The site on this target posed a mixed chemical problem: a binder had to cover exposed methionine, leucine, tyrosine and valine side chains while accommodating the acidic residues and loop backbone around them. The target was DNA-directed RNA polymerase subunit omega from an Armatimonadota bacterium, possibly a single domain of it, and the binder was a nanobody. All structures and binding outcomes were computed, and nothing was measured.

Target sequence: MSTRPPVCAETEGKRRNTYELVVLAAKRARQLREGAMCLVEPQPANPLTAALAEIAEGKIDSEYVQEVAEG

Starting nanobody, numbered sequentially rather than by an antibody scheme: QVKLEESGGGLVQAGGSLRLSCAASERTLPNIIFAWFRQAPGAEREFVAVIRWKTGRTYYADSVKGRFTISRDNAKVTVYLQMNNLKREDTAVYFCAVQVLLISGGERRYEYYWGQGTQVTVSS

Structure prediction before any mutation:
Amino acid sequence: MSTRPPVCAETEGKRRNTYELVVLAAKRARQLREGAMCLVEPQPANPLTAALAEIAEGKIDSEYVQEVAEG
Amino acid sequence: QVKLEESGGGLVQAGGSLRLSCAASERTLPNIIFAWFRQAPGAEREFVAVIRWKTGRTYYADSVKGRFTISRDNAKVTVYLQMNNLKREDTAVYFCAVQVLLISGGERRYEYYWGQGTQVTVSS
Repeated sequence: MSTRPPVCAETEGKRRNTYELVVLAAKRARQLREGAMCLVEPQPANPLTAALAEIAEGKIDSEYVQEVAEG
Repeated sequence: QVKLEESGGGLVQAGGSLRLSCAASERTLPNIIFAWFRQAPGAEREFVAVIRWKTGRTYYADSVKGRFTISRDNAKVTVYLQMNNLKREDTAVYFCAVQVLLISGGERRYEYYWGQGTQVTVSS
């Protein structure tokens, strides 16, 4: 109940379409559930929260997520 | 099991440069991603840079863009972090990490391994 999700902060100067953000976050959250290395520390327990934090901090984009999935 | 061995840390004056190395013990690793993280005293560990082994594609934390360059040596399973224009804020233990994708029985699983860390100290 007192858990606070990581802030899904706006990316400075790089505002994305909300739909595109949701799709990217969902794809990344799946990778994190599959055990992928999270690029923010501490890693939020909720994979979607973690993915949103990574995006907000500018650590991932759609190209990175695609490359992680392809191997 | 992948073992990682970092080297190249040390003491350097602000504005100077260092080159860190990370050598992996395993040669045939499908779907490898190498990363550098750092942890300053009293701070959370933070992402620095990542390189995809196969393509060489890289991504950087905003705080190091333009100053740090991650690269690889295809002849050895080794990645480097070239750190230029170092600042006091860059003082930290730097960790190498490698992520691999494993597929077993149709199930996808990512695993990752950490090195022991190498100290970088920037004095002014």

Each step made one mutation in the current lead, meaning the best design up to that point.

## Step 1: Q99K

The Q99K variant was predicted to bind more weakly than the starting design. In the binder's CDR3, Gln99 had rested against target Ala36 and Met37 and hydrogen-bonded to the Met37 backbone. The lysine variant could not be placed reliably, perhaps because a charged amine was a poor substitute for that neutral amide.

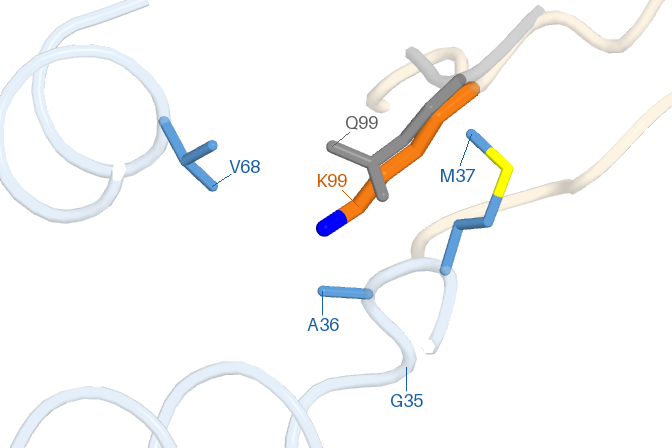
Q99K laid onto the earlier pose near target Ala36 and Met37, with the old side chain gray, the new one orange and target residues blue. Dashes in these pictures mark polar contacts in a single prediction; the text counts only contacts that most of the models share.

## Step 2: N31D

N31D likely loosened binding. Asn31 in CDR1 had touched the target's last residue, Gly71, and the aspartate variant had no dependable pose. The added negative charge may have been repelled by nearby target Glu67 and Glu70.

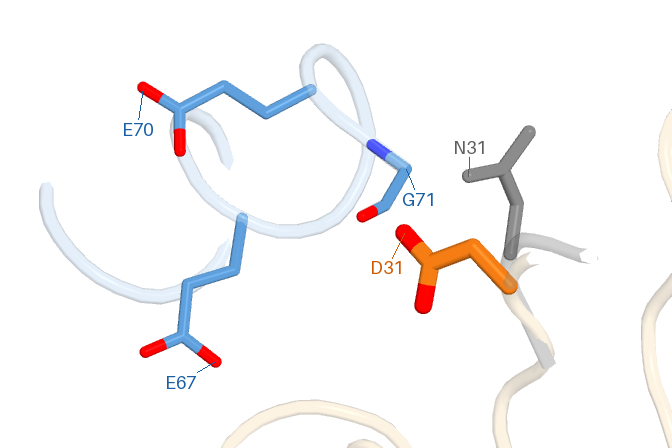
N31D laid onto the earlier pose near target Glu67, Glu70 and Gly71.

## Step 3: Y110P

Introduced into the current lead, Y110P produced a predicted loss in binding. Tyr110 in CDR3 had spanned target Gln31, Glu34, Gly35, Ala36 and Val68, making a backbone-to-backbone hydrogen bond with Glu34 and another bond to the Val68 backbone. Proline has neither the ring's reach nor a backbone NH, which may explain why no convincing complex emerged.

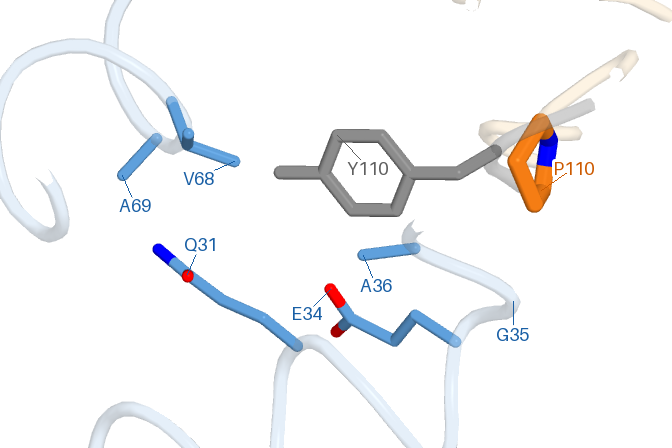
Y110P laid onto the earlier pose near target Gln31, Glu34 and Val68.

## Step 4: Y112I

With Y112I, predicted affinity rose sharply, and the variant became the current lead. Tyr112 in CDR3 had contacted target Ala36 and Met37, whereas isoleucine met only Met37. The contacts alone did not explain the gain, though the aromatic ring may have fitted awkwardly against this loop.

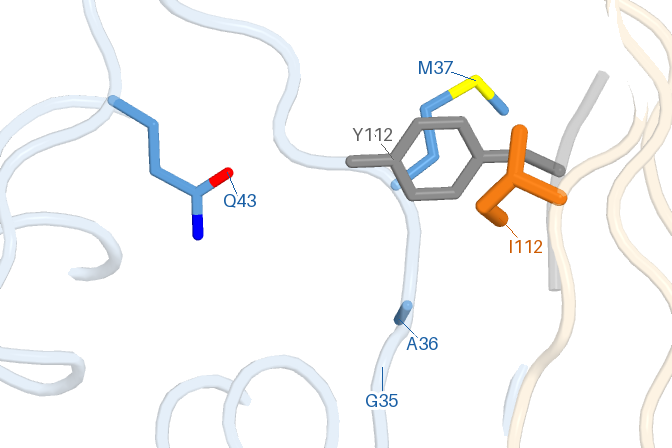
Y112I beside target Ala36 and Met37.

## Step 5: Q99I

Modelled binding of the Q99I variant was far weaker than the current lead's. Isoleucine could not reproduce the side-chain hydrogen bonding of the binder's Gln99, which had engaged the target's Met37 backbone, and the pose became uncertain. Together with lysine, this suggested a need for a neutral polar group.

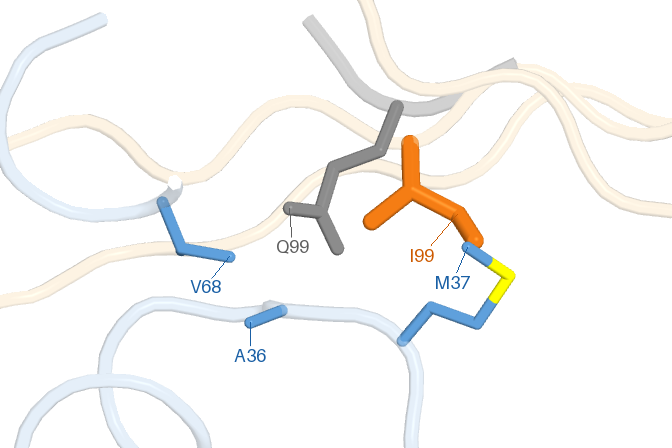
Q99I laid onto the earlier pose near target Ala36 and Met37.

## Step 6: Y110L

Y110L likely made the binder much looser, and left it without a trustworthy pose. Unlike proline, leucine retained a backbone NH, so that alone seemed insufficient. The binder probably also needed tyrosine's broad ring and hydroxyl to bridge target Glu34 and Val68.

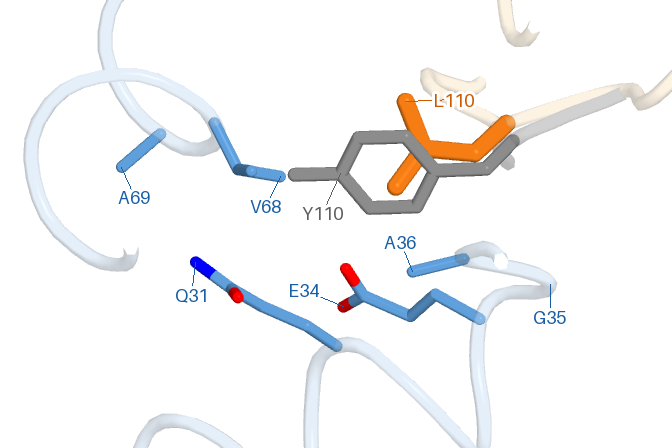
Y110L among target Gln31, Glu34, Ala36 and Val68.

## Step 7: K54R

K54R produced no net change in predicted binding and was not kept. Lys54 in CDR2 had made no consistent contact, while arginine formed a salt bridge with target Glu70. An exposed ion pair competes with water, which may be why it added little.

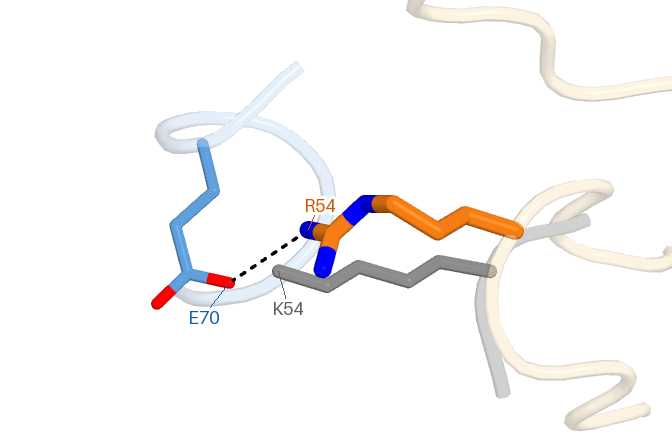
K54R beside target Glu70.

## Step 8: R52I

Predicted affinity went up with R52I, which was carried forward. Arg52 in CDR2 had lain against target Tyr64 and Glu67 and formed a salt bridge with Glu67. Isoleucine kept both packing contacts without the charge, suggesting that nonpolar fit mattered more here. Elsewhere, binder Tyr59 gained contact with target Asp61, while binder Arg57 lost its salt bridge to Glu63 and binder Leu101 left Gly71.

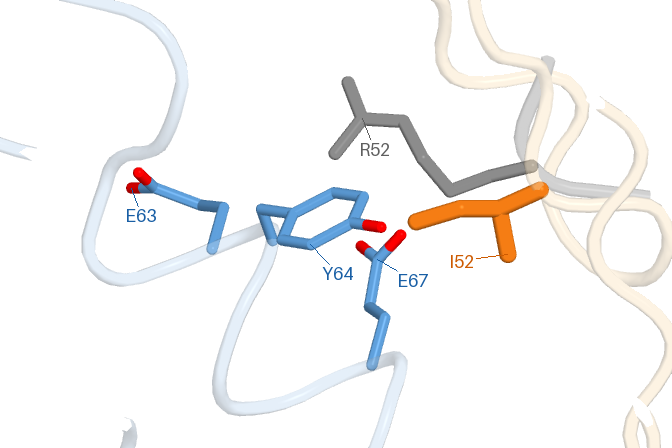
R52I beside target Tyr64 and Glu67.

## Step 9: A35K

The A35K variant was predicted to bind far more weakly. Ala35 in CDR1 had sat against target Met37, and lysine reached both Met37 and Leu39. Binder Trp114 gained contact with Met37 and Arg57 regained its bridge to Glu63, but binder Thr55, Tyr59 and Gln99 lost their packing against Glu67, Asp61 and Met37, respectively. A long, charged side chain in this nonpolar patch probably disturbed the wider fit.

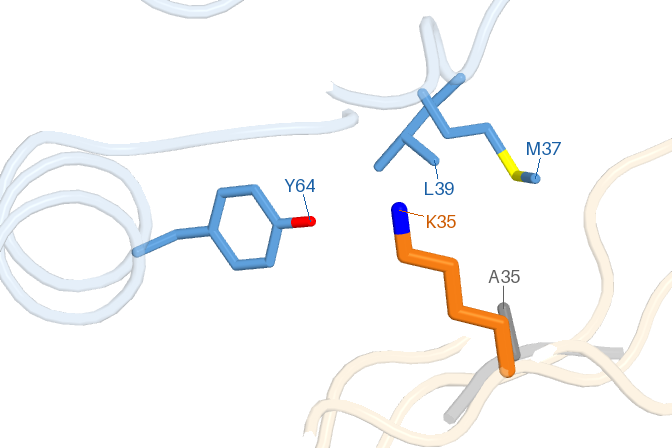
A35K beside target Met37 and Leu39.

## Step 10: R109P

R109P likely loosened binding greatly. Arg109 in CDR3 had only grazed target Glu34, so losing that contact hardly explained why the complex could no longer be modelled with confidence. Proline may instead have distorted the backbone that positioned the binder's Tyr110.

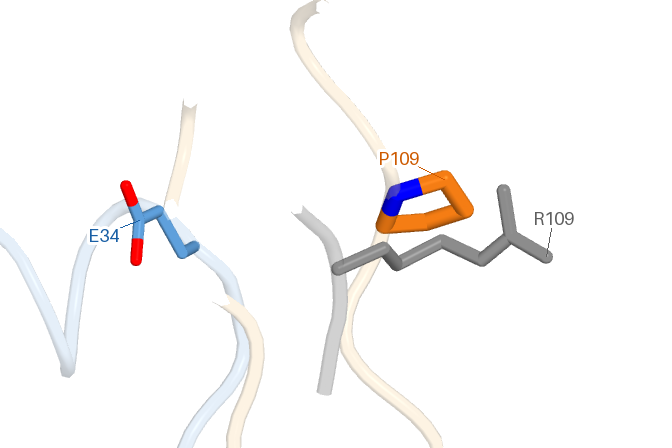
R109P laid onto the earlier pose near target Glu34.

## Step 11: Y110E

In the current lead, Y110E produced a large predicted loss. Glutamate preserved the backbone hydrogen bond with target Glu34 and contact with Gly35 and Ala36, but gave up Gln31, Val68 and the packing on Glu34. Binder Arg57 and Arg108 also lost packing against target Glu67 and Glu34, respectively. As with proline and leucine, the missing tyrosine side chain was the likely cause, perhaps compounded by charge repulsion.

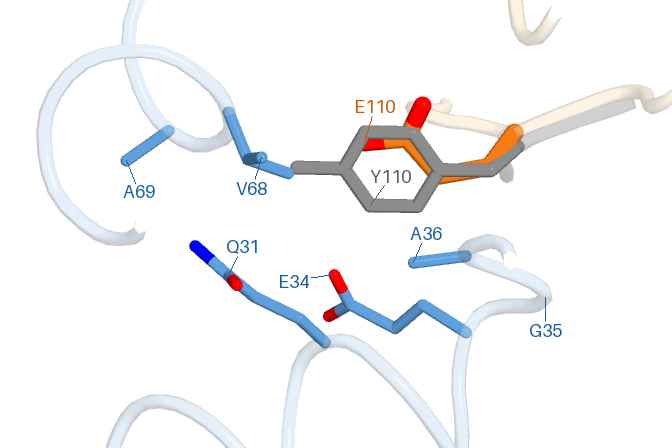
Y110E among target Glu34, Gly35, Ala36 and Val68.

## Step 12: I112R

Predicted affinity stayed level with I112R, so the binder kept Ile112. Arginine maintained the contact with target Met37 and added a hydrogen bond to the Gly35 backbone. That such different side chains performed alike suggested the earlier gain came from removing tyrosine more than from isoleucine specifically.

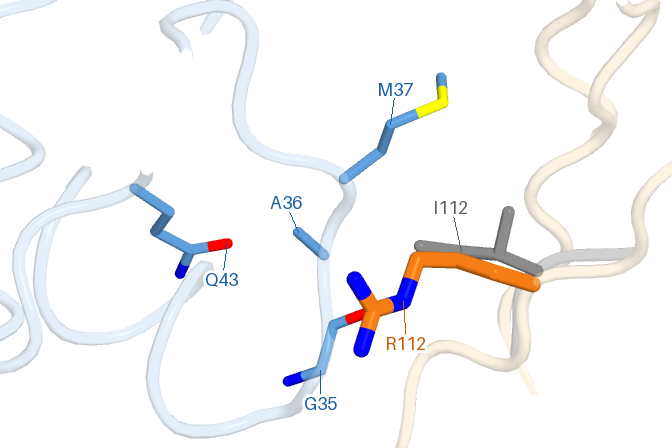
I112R beside target Gly35 and Met37.

## Step 13: Y59G

Modelled binding of the Y59G variant was weaker than the current lead's. Tyr59 in CDR2 had packed against target Asp61 and Tyr64, hydrogen-bonding to Asp61 and the Tyr64 backbone. Glycine held none of these, and binder Thr55 lost contact with target Glu67. A new salt bridge from binder Arg57 to Asp61 apparently could not compensate.

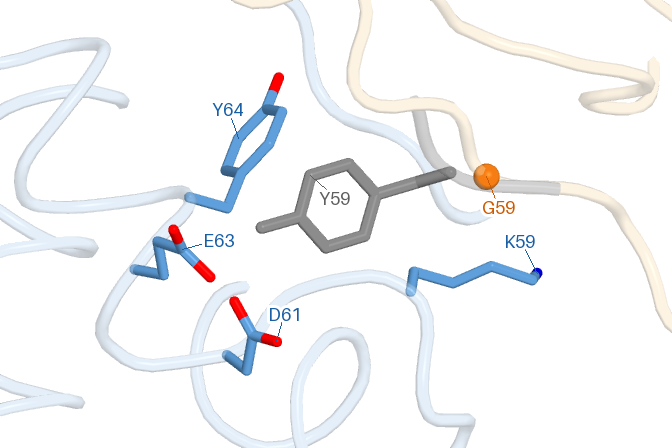
Y59G beside target Asp61 and Tyr64.

## Step 14: I33T

I33T likely tightened binding, and it joined the current lead. Ile33 in CDR1 had touched target Val68, whereas threonine touched Met37, and binder Ile52 took up contact with Val68. The smaller side chain may have let the two surfaces settle together more comfortably.

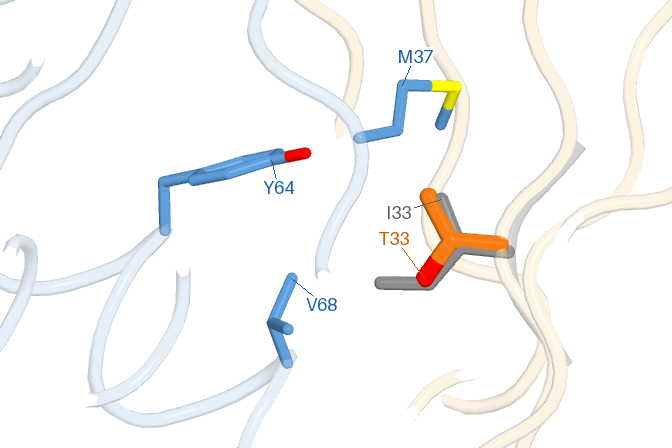
I33T near target Met37, Tyr64 and Val68.

## Step 15: L29S

L29S left predicted binding essentially unchanged and was not adopted. Neither leucine nor serine at this CDR1 position made lasting contact with the target. Binder Asn31 gained a hydrogen bond to the target's Val68 backbone, without evident benefit.

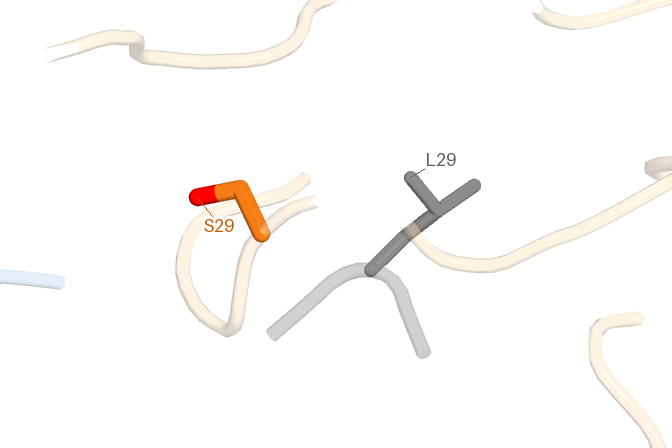
L29S, with no target residue close enough to be drawn.

## Step 16: R108K

With R108K, predicted affinity was flat, and arginine stayed. Arg108 in CDR3 had hydrogen-bonded to the backbone of target Ala69, while lysine only brushed Glu34 and Ala69. That bond therefore seemed dispensable.

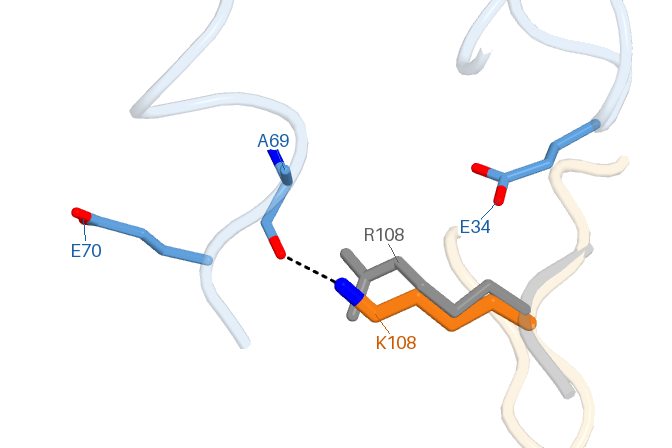
R108K near target Glu34 and Ala69.

## The design and its site

The best design carried Y112I, R52I and I33T. It was predicted to bind far better than the starting nanobody, with a confidently modelled interface.

Final sequence: QVKLEESGGGLVQAGGSLRLSCAASERTLPNITFAWFRQAPGAEREFVAVIIWKTGRTYYADSVKGRFTISRDNAKVTVYLQMNNLKREDTAVYFCAVQVLLISGGERRYEIYWGQGTQVTVSS

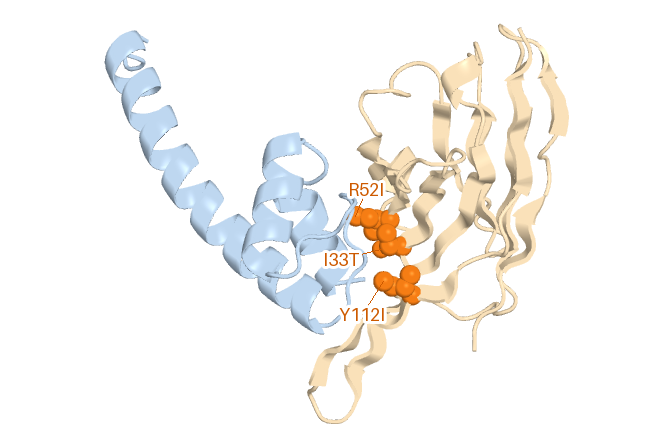
The whole final complex, with the target pale blue, the binder pale orange and the side chains that differ from the start as orange spheres.

The predictions favored a binder gripping two neighboring features. At the target's Gly35 to Leu39 loop, they favored a neutral amide at binder position 99, a small residue at 35, threonine over isoleucine at 33, and isoleucine or arginine over tyrosine at 112, all around target Met37. Binder framework residues Phe37 and Phe47 also covered this loop but were never varied. At the target's Tyr64 to Val68 helix, they favored nonpolar packing from binder Ile52 and the ring and hydrogen bonds of binder Tyr59. Binder Tyr110 joined the two features, and none of its replacements was tolerated.

The predictions disfavored lysine at binder positions 35 and 99, isoleucine at 99, acidic residues at 31 and 110, proline at 109 or 110, and glycine at 59. Despite the target's many acidic residues, an extra salt bridge brought no predicted gain by itself; the models favored close fit and well-placed neutral hydrogen bonds.